# Shaping a minibinder against a putative pterin dehydratase

The target was a putative pterin-4-alpha-carbinolamine dehydratase from Alcaligenaceae. The site was mostly helical, with nonpolar side chains bordered by charged ones and an N-terminal loop alongside.

Target sequence, possibly one domain of the protein: MKNRLPMSSAHIDEQIHVLPIWARHDNALVRDYEFRDYPQTIAFVNAVAGVANQEDHHPELLVNYGKVRVSYTTHAIGGISINDFICAAKIDALYES

Starting 82-residue minibinder: SSVKVLAVIIFAAVGYLEEHVDDPKKMSKEEKKEIVRDAFPDLFDDLKEGEEEIVFEIIDEILSSGDTSGAFEIAIKRLKKQ

Predicted starting complex, target first:
Amino acid sequence: MKNRLPMSSAHIDEQIHVLPIWARHDNALVRDYEFRDYPQTIAFVNAVAGVANQEDHHPELLVNYGKVRVSYTTHAIGGISINDFICAAKIDALYES
Amino acid sequence: SSVKVLAVIIFAAVGYLEEHVDDPKKMSKEEKKEIVRDAFPDLFDDLKEGEEEIVFEIIDEILSSGDTSGAFEIAIKRLKKQ
């Protein structure tokens, strides 16, 4: 995905309303996902890996028992790009389906 | 495509046009498409048949209203009707 143009802070603030559970934190988009047990947690991690590979844009994952923190940023620009929002939306679609 | 994916695309386009074009509401739909496609070459690659047209109809509506503060709710309502 080639949508790596930097976003202004104002644009990010408008865009985050589309993804209300995600938060802007340290130049990244962050969301915590919760699961009943570790097998469901790992199944979600594997689904996220599928999205990341398809988009060629990979998040940081913090995986605990029953919880995954997903963090998206674009290191090449040192901030948040539209790619981060697109990937975040696709990950939300995994969880909500 | 999910409503959230389409909404992200819409707001990416609106935000870019408002920041980089002097008066985007005076532009034709085709001019807006050209500028957005040049800025985000892959943005529309995952869209199903007809979704790009719906997306640009909503972009036009948001830009013509001149009120970006309510644009999120307009976009979400329009997309859920699709």
């Amino acid at each position: 995905m080639k949508n790596r143009l930097p976003m202004s802070s104002a644009h990010i603030d408008e865009q985050i309303h589309v993804l209300p559970i995600w938060a802007r934190h340290d130049n990244a988009l962050v969301r915590d996902y919760e699961f009943r047990d570790y097998p469901q947690t790992i199944a979600f991690v594997n689904a996220v890996a599928g999205v990341a590979n398809q988009e060629d844009h990979h998040p940081e994952l913090l995986v605990n028992y029953g919880k995954v923190r997903v963090s998206y940023t674009t290191h090449a620009i040192g901030g948040i790009s539209i790619n981060d929002f697109i990937c975040a939306a696709k990950i939300d679609a995994l969880y909500e389906s | 495509s999910s409503v959230k994916v389409l909404a992200v695309i819409i707001f990416a386009a609106v935000g870019y046009l408002e920041e980089h074009v002097d008066d985007p509401k005076k532009m034709s739909k085709e001019e807006k498409k050209e500028i957005v496609r040049d800025a985000f070459p892959d943005l529309f690659d995952d869209l199903k048949e007809g979704e790009e047209e719906i997306v640009f109809e909503i972009i036009d509506e948001i830009l013509s209203s001149g009120d970006t503060s309510g644009a999120f709710e307009i976009a979400i309502k329009r997309l859920k009707k699709q």

All structures and binding effects here were computed, and only experiments could confirm them. Each candidate was a single edit to the best design so far.

## The first helix and the binder's loop

The first candidate, F11H, replaced a binder phenylalanine that lay against target V18 and made a backbone hydrogen bond with target H11. The modelled interface deteriorated. Histidine touched target E14, Q15 and V18 and hydrogen-bonded to Q15, but the bond to target H11 vanished, as did one between binder E19 and target S8. A polar ring may suit this spot poorly.

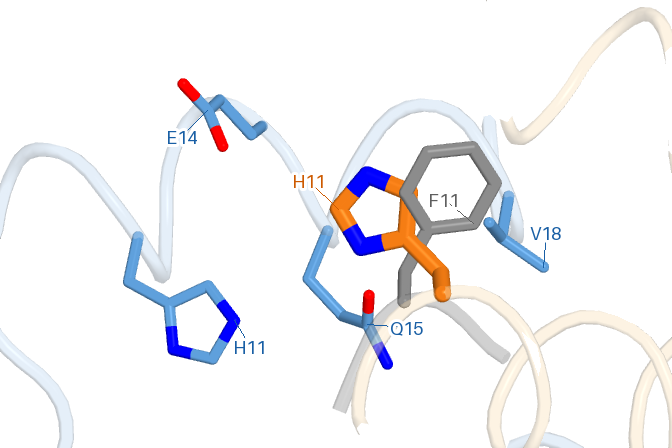
F11H beside target H11, E14, Q15 and V18, with the old side chain gray, the new one orange and target residues blue. Each close-up shows one of several predicted models, with close polar atoms joined by dashes; the discussion ignores those that don't recur across predictions.

In the binder's loop, F40L exchanged a ring resting on target N3, L5 and I82 for leucine. The edit was computed to be neutral and was not kept. Leucine retained only I82, suggesting that the other contacts were dispensable or offset by shifts elsewhere.

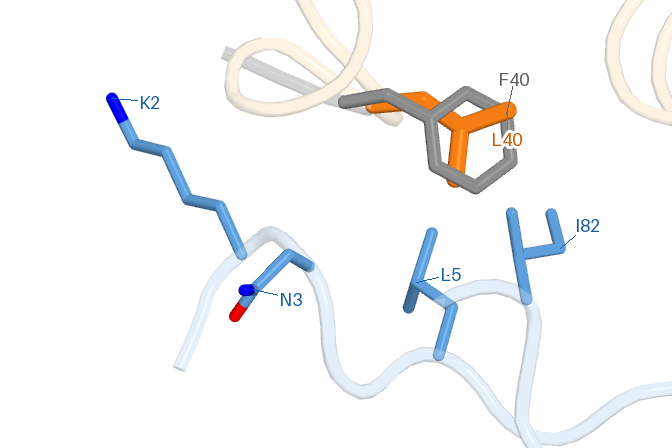
F40L with target K2, N3, L5 and I82.

Nearby, L43W put tryptophan in place of a leucine touching target I86. This was computed to be unfavorable. The ring reached target N3, I82 and I86, but binder D42 lost its hydrogen bond to the target K2 backbone, and binder D46 its salt bridge to target K90. The bulk probably displaced the loop.

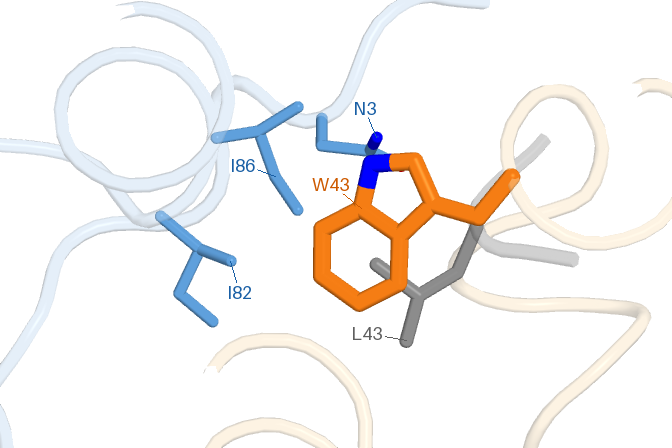
L43W with target N3, I82 and I86.

L43R swapped the same leucine, beside target I86, for arginine. The modelled interface deteriorated. Arginine kept that contact, formed a salt bridge with target E55 and hydrogen-bonded to N83, but sat near the target's positive K90. Repulsion, along with lost contacts at binder F11 and F40, may have outweighed the gains.

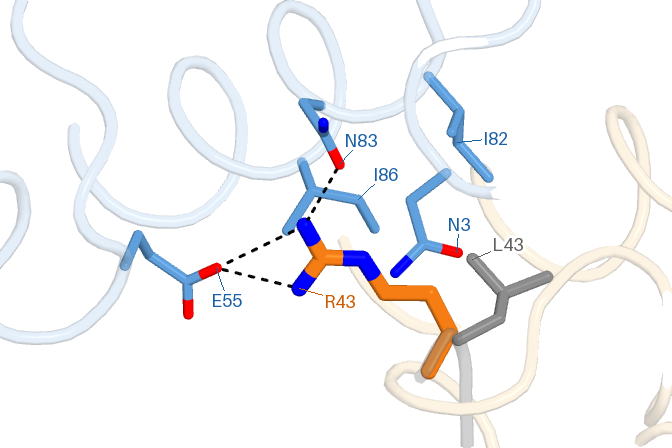
L43R among target N3, E55, I82, N83 and I86.

F40Y added a hydroxyl to the ring lying against target N3, L5 and I82. The modelled interface improved, and this became the best design so far. Tyrosine touched the same residues, so the contacts alone did not explain the gain.

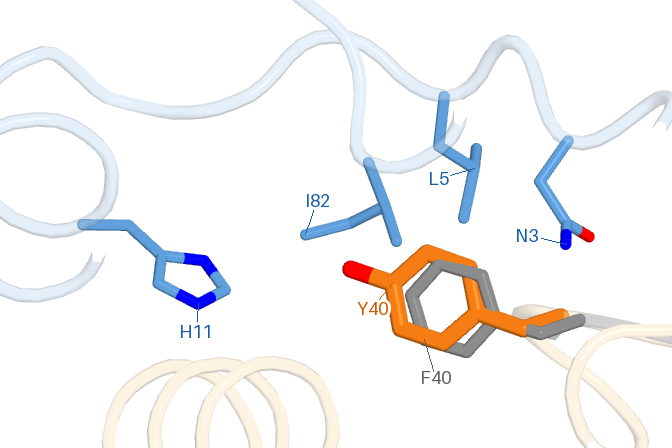
F40Y with target N3, L5, H11 and I82.

L43M substituted methionine for a leucine that now only grazed target M1, N3, I82 and I86. The prediction hardly moved, and leucine stayed. Methionine settled against I86, perhaps tolerated because it brought neither tryptophan's bulk nor arginine's charge.

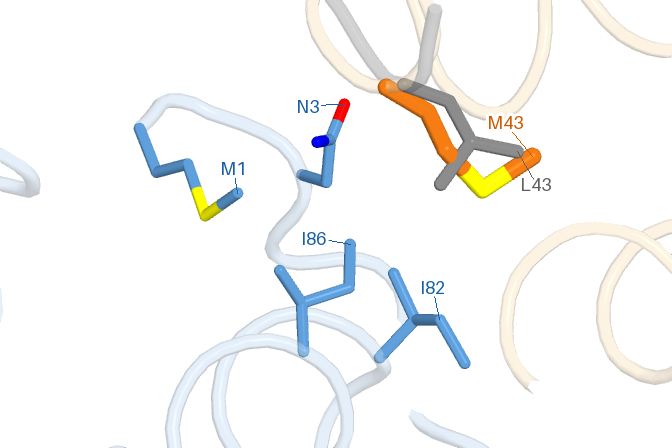
L43M near target M1, N3, I82 and I86.

## The middle of the first helix

V8H changed a binder valine that nestled among target V18, L19, F85 and I86 and made a backbone hydrogen bond with Q15. The edit was computed to be strongly unfavorable. Histidine hydrogen-bonded to Q15 and kept most of those neighbors, but lost I86, while binder F11 and A12 lost their backbone hydrogen bonds. A larger, polar ring likely fitted this greasy patch badly.

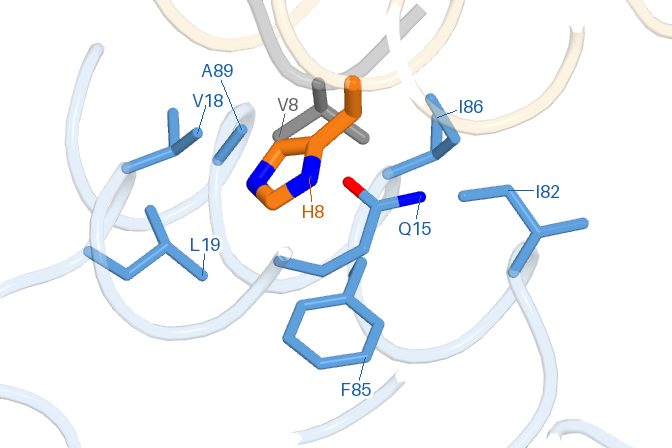
V8H among target Q15, V18, L19, F85 and I86.

One turn along, A12I enlarged an alanine that touched target I82 and shared a backbone hydrogen bond with Q15. The modelled interface deteriorated sharply. The binder could no longer be placed reliably, leaving no new contacts to read; possibly there was too little room for a branched side chain.

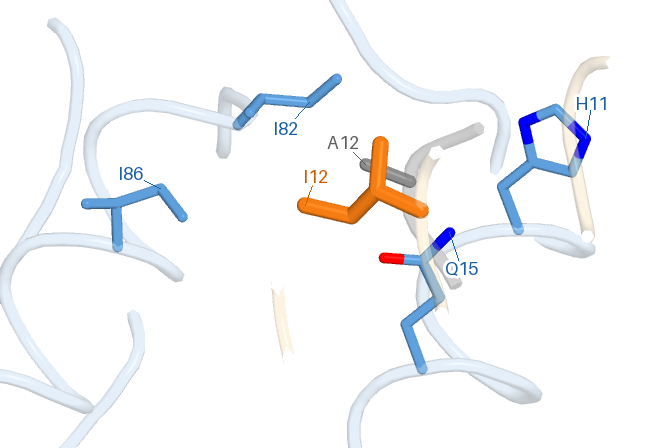
A12I with target H11, Q15, I82 and I86.

F11V removed the ring on target V18, at the position with a backbone hydrogen bond to target H11. This candidate was computed to be favorable, and the edit was carried forward with F40Y. Valine instead met target E14 and Q15, and binder V8 gained target I82, although some contacts elsewhere disappeared. A compact, nonpolar side chain may seat the helix better than either phenylalanine or histidine.

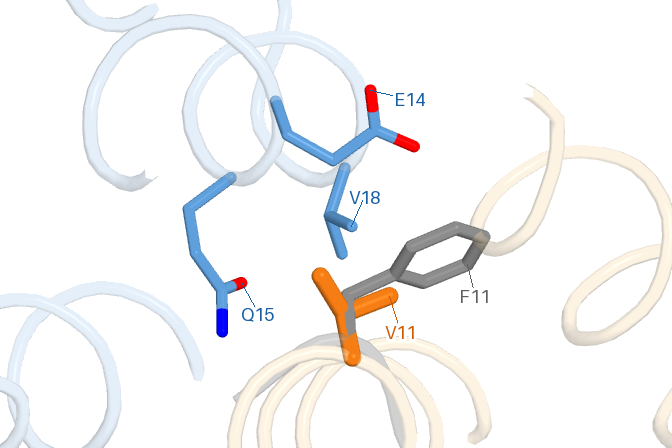
F11V beside target E14, Q15 and V18.

## The fourth helix and the start of the first

In the binder's fourth helix, F72N replaced a phenylalanine that now leaned on target H17. The modelled interface held about level, and the edit was left behind. Asparagine also touched H17, suggesting that this contact did not require an aromatic ring.

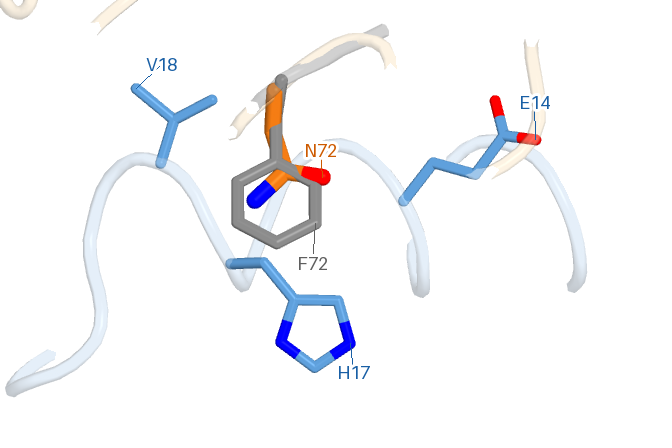
F72N near target E14, H17 and V18.

K4Y altered a binder lysine that touched target L19 and formed salt bridges with D92 and E96, despite the target's positive R31 nearby. The modelled interface deteriorated markedly. Tyrosine merely brushed target V18, L19, A89 and E96. Losing the charge pairing was the likeliest cause, since a neutral ring cannot supply it.

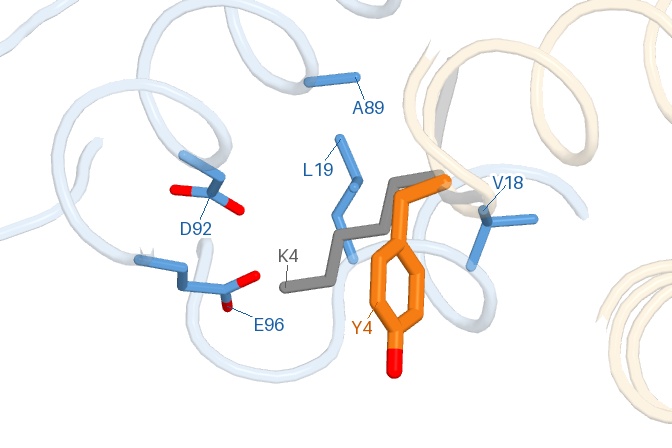
K4Y with target V18, L19, A89, D92 and E96.

F72Y gave a hydroxyl to the ring beside target H17. It was computed to make little difference and was not adopted. Tyrosine kept H17 and added packing and a backbone hydrogen bond with target E14, a reminder that extra contacts need not strengthen predicted binding.

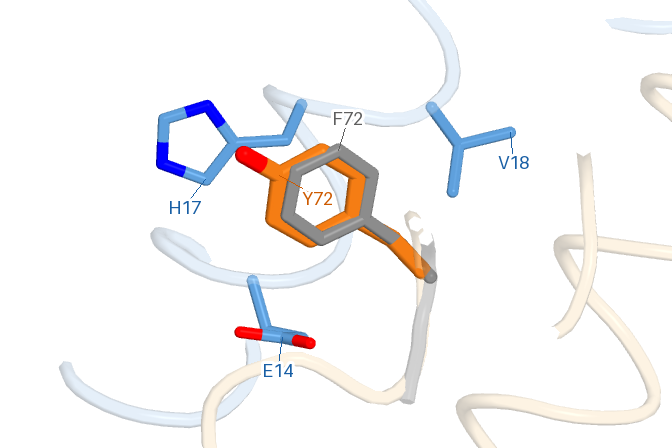
F72Y beside target E14, H17 and V18.

## Around the target's N-terminal loop

D42Y replaced a binder aspartate that made a backbone hydrogen bond with target N3. The change was computed to be unfavorable. Tyrosine lay against target M1 and K2, but the hydrogen bond was gone and binder Y40 lost contact with N3. The large ring may have disturbed how the two loops met.

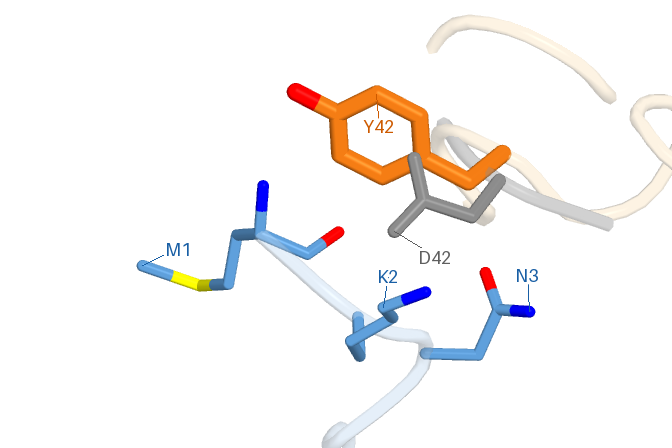
D42Y with target M1, K2 and N3.

## Along the target's helices

V5T introduced a hydroxyl where a binder valine rested on target A89 and K90. The modelled interface was about as favorable as before, so valine remained. Threonine made only glancing contact with target I86, A89 and K90, but its similar shape perhaps made it an adequate substitute.

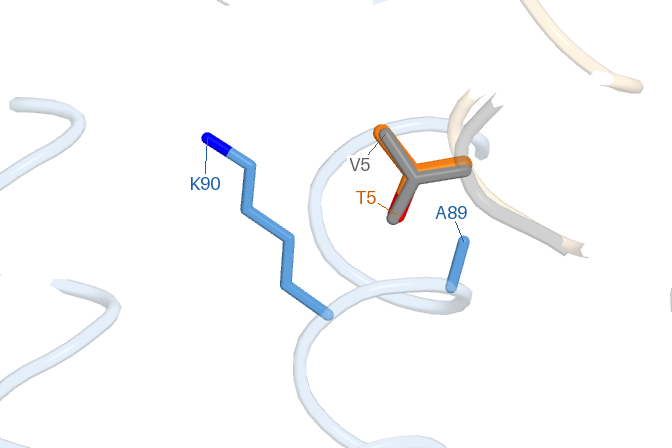
V5T next to target A89 and K90.

V8D put aspartate where valine touched target V18, I82, F85 and I86 and made a backbone hydrogen bond with Q15. It was computed to be highly unfavorable. No trustworthy arrangement of the complex emerged. Burying a charge among nonpolar residues is costly, and together with V8H this suggested a need for a small hydrophobic side chain.

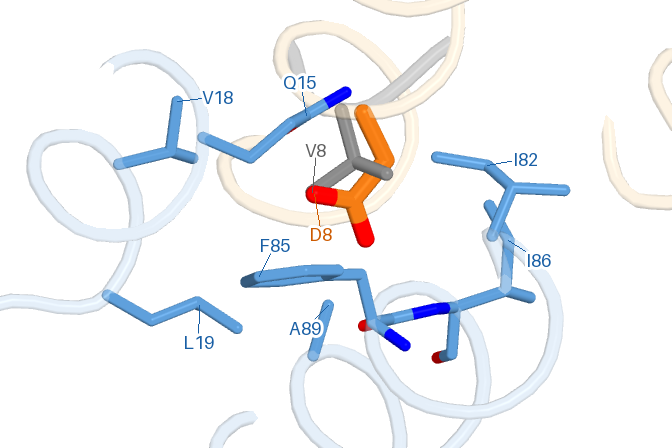
V8D, overlaid on the earlier design's pose, among target Q15, V18, I82, F85 and I86.

F72P exchanged the phenylalanine against target H17 for proline. The modelled interface improved, and the edit was kept. Proline touched target E14, H17 and V18. Its compact ring may have allowed a closer fit, as neither asparagine nor tyrosine reached V18, though proline could also have acted by constraining the backbone.

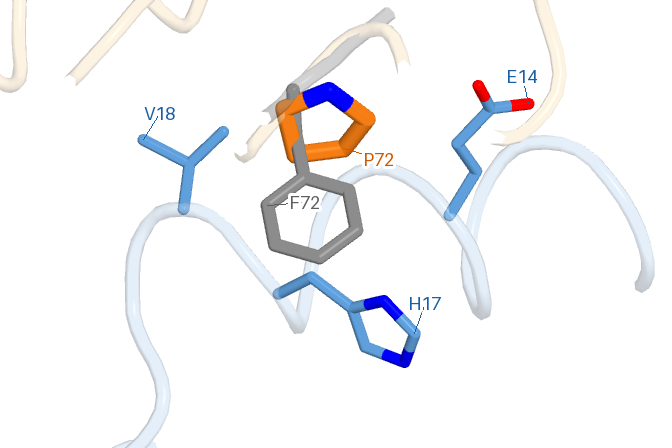
F72P with target E14, H17 and V18.

## The whole interface

The best design overall carried F11V/F40Y/F72P. Its interface was confidently modelled and computed to be far more favorable than the starting one.

Final sequence: SSVKVLAVIIVAAVGYLEEHVDDPKKMSKEEKKEIVRDAYPDLFDDLKEGEEEIVFEIIDEILSSGDTSGAPEIAIKRLKKQ

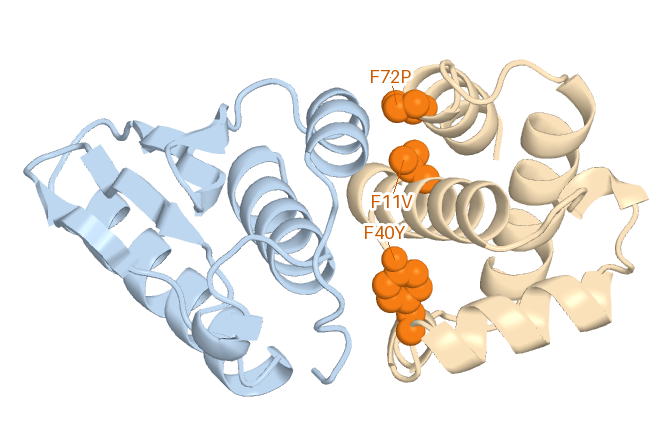
The final complex, with the target pale blue, the binder pale orange and the side chains changed by F11V/F40Y/F72P as orange spheres.

The predictions favored a first helix built around small nonpolar side chains: binder V8 against target V18, I82, F85 and I86, binder A12 beside target I82, and valine over either ring at position 11. They also favored a positive charge at binder position 4, facing target D92 and E96.

Elsewhere on the binder, they preferred tyrosine at 40, aspartate over tyrosine at 42, leucine or methionine at 43, and proline at 72. Bulk or positive charge at 43 was disfavored even when it added contacts. Above all, they argued against a polar or charged residue at 8, a larger one at 12, and giving up the salt bridges at 4.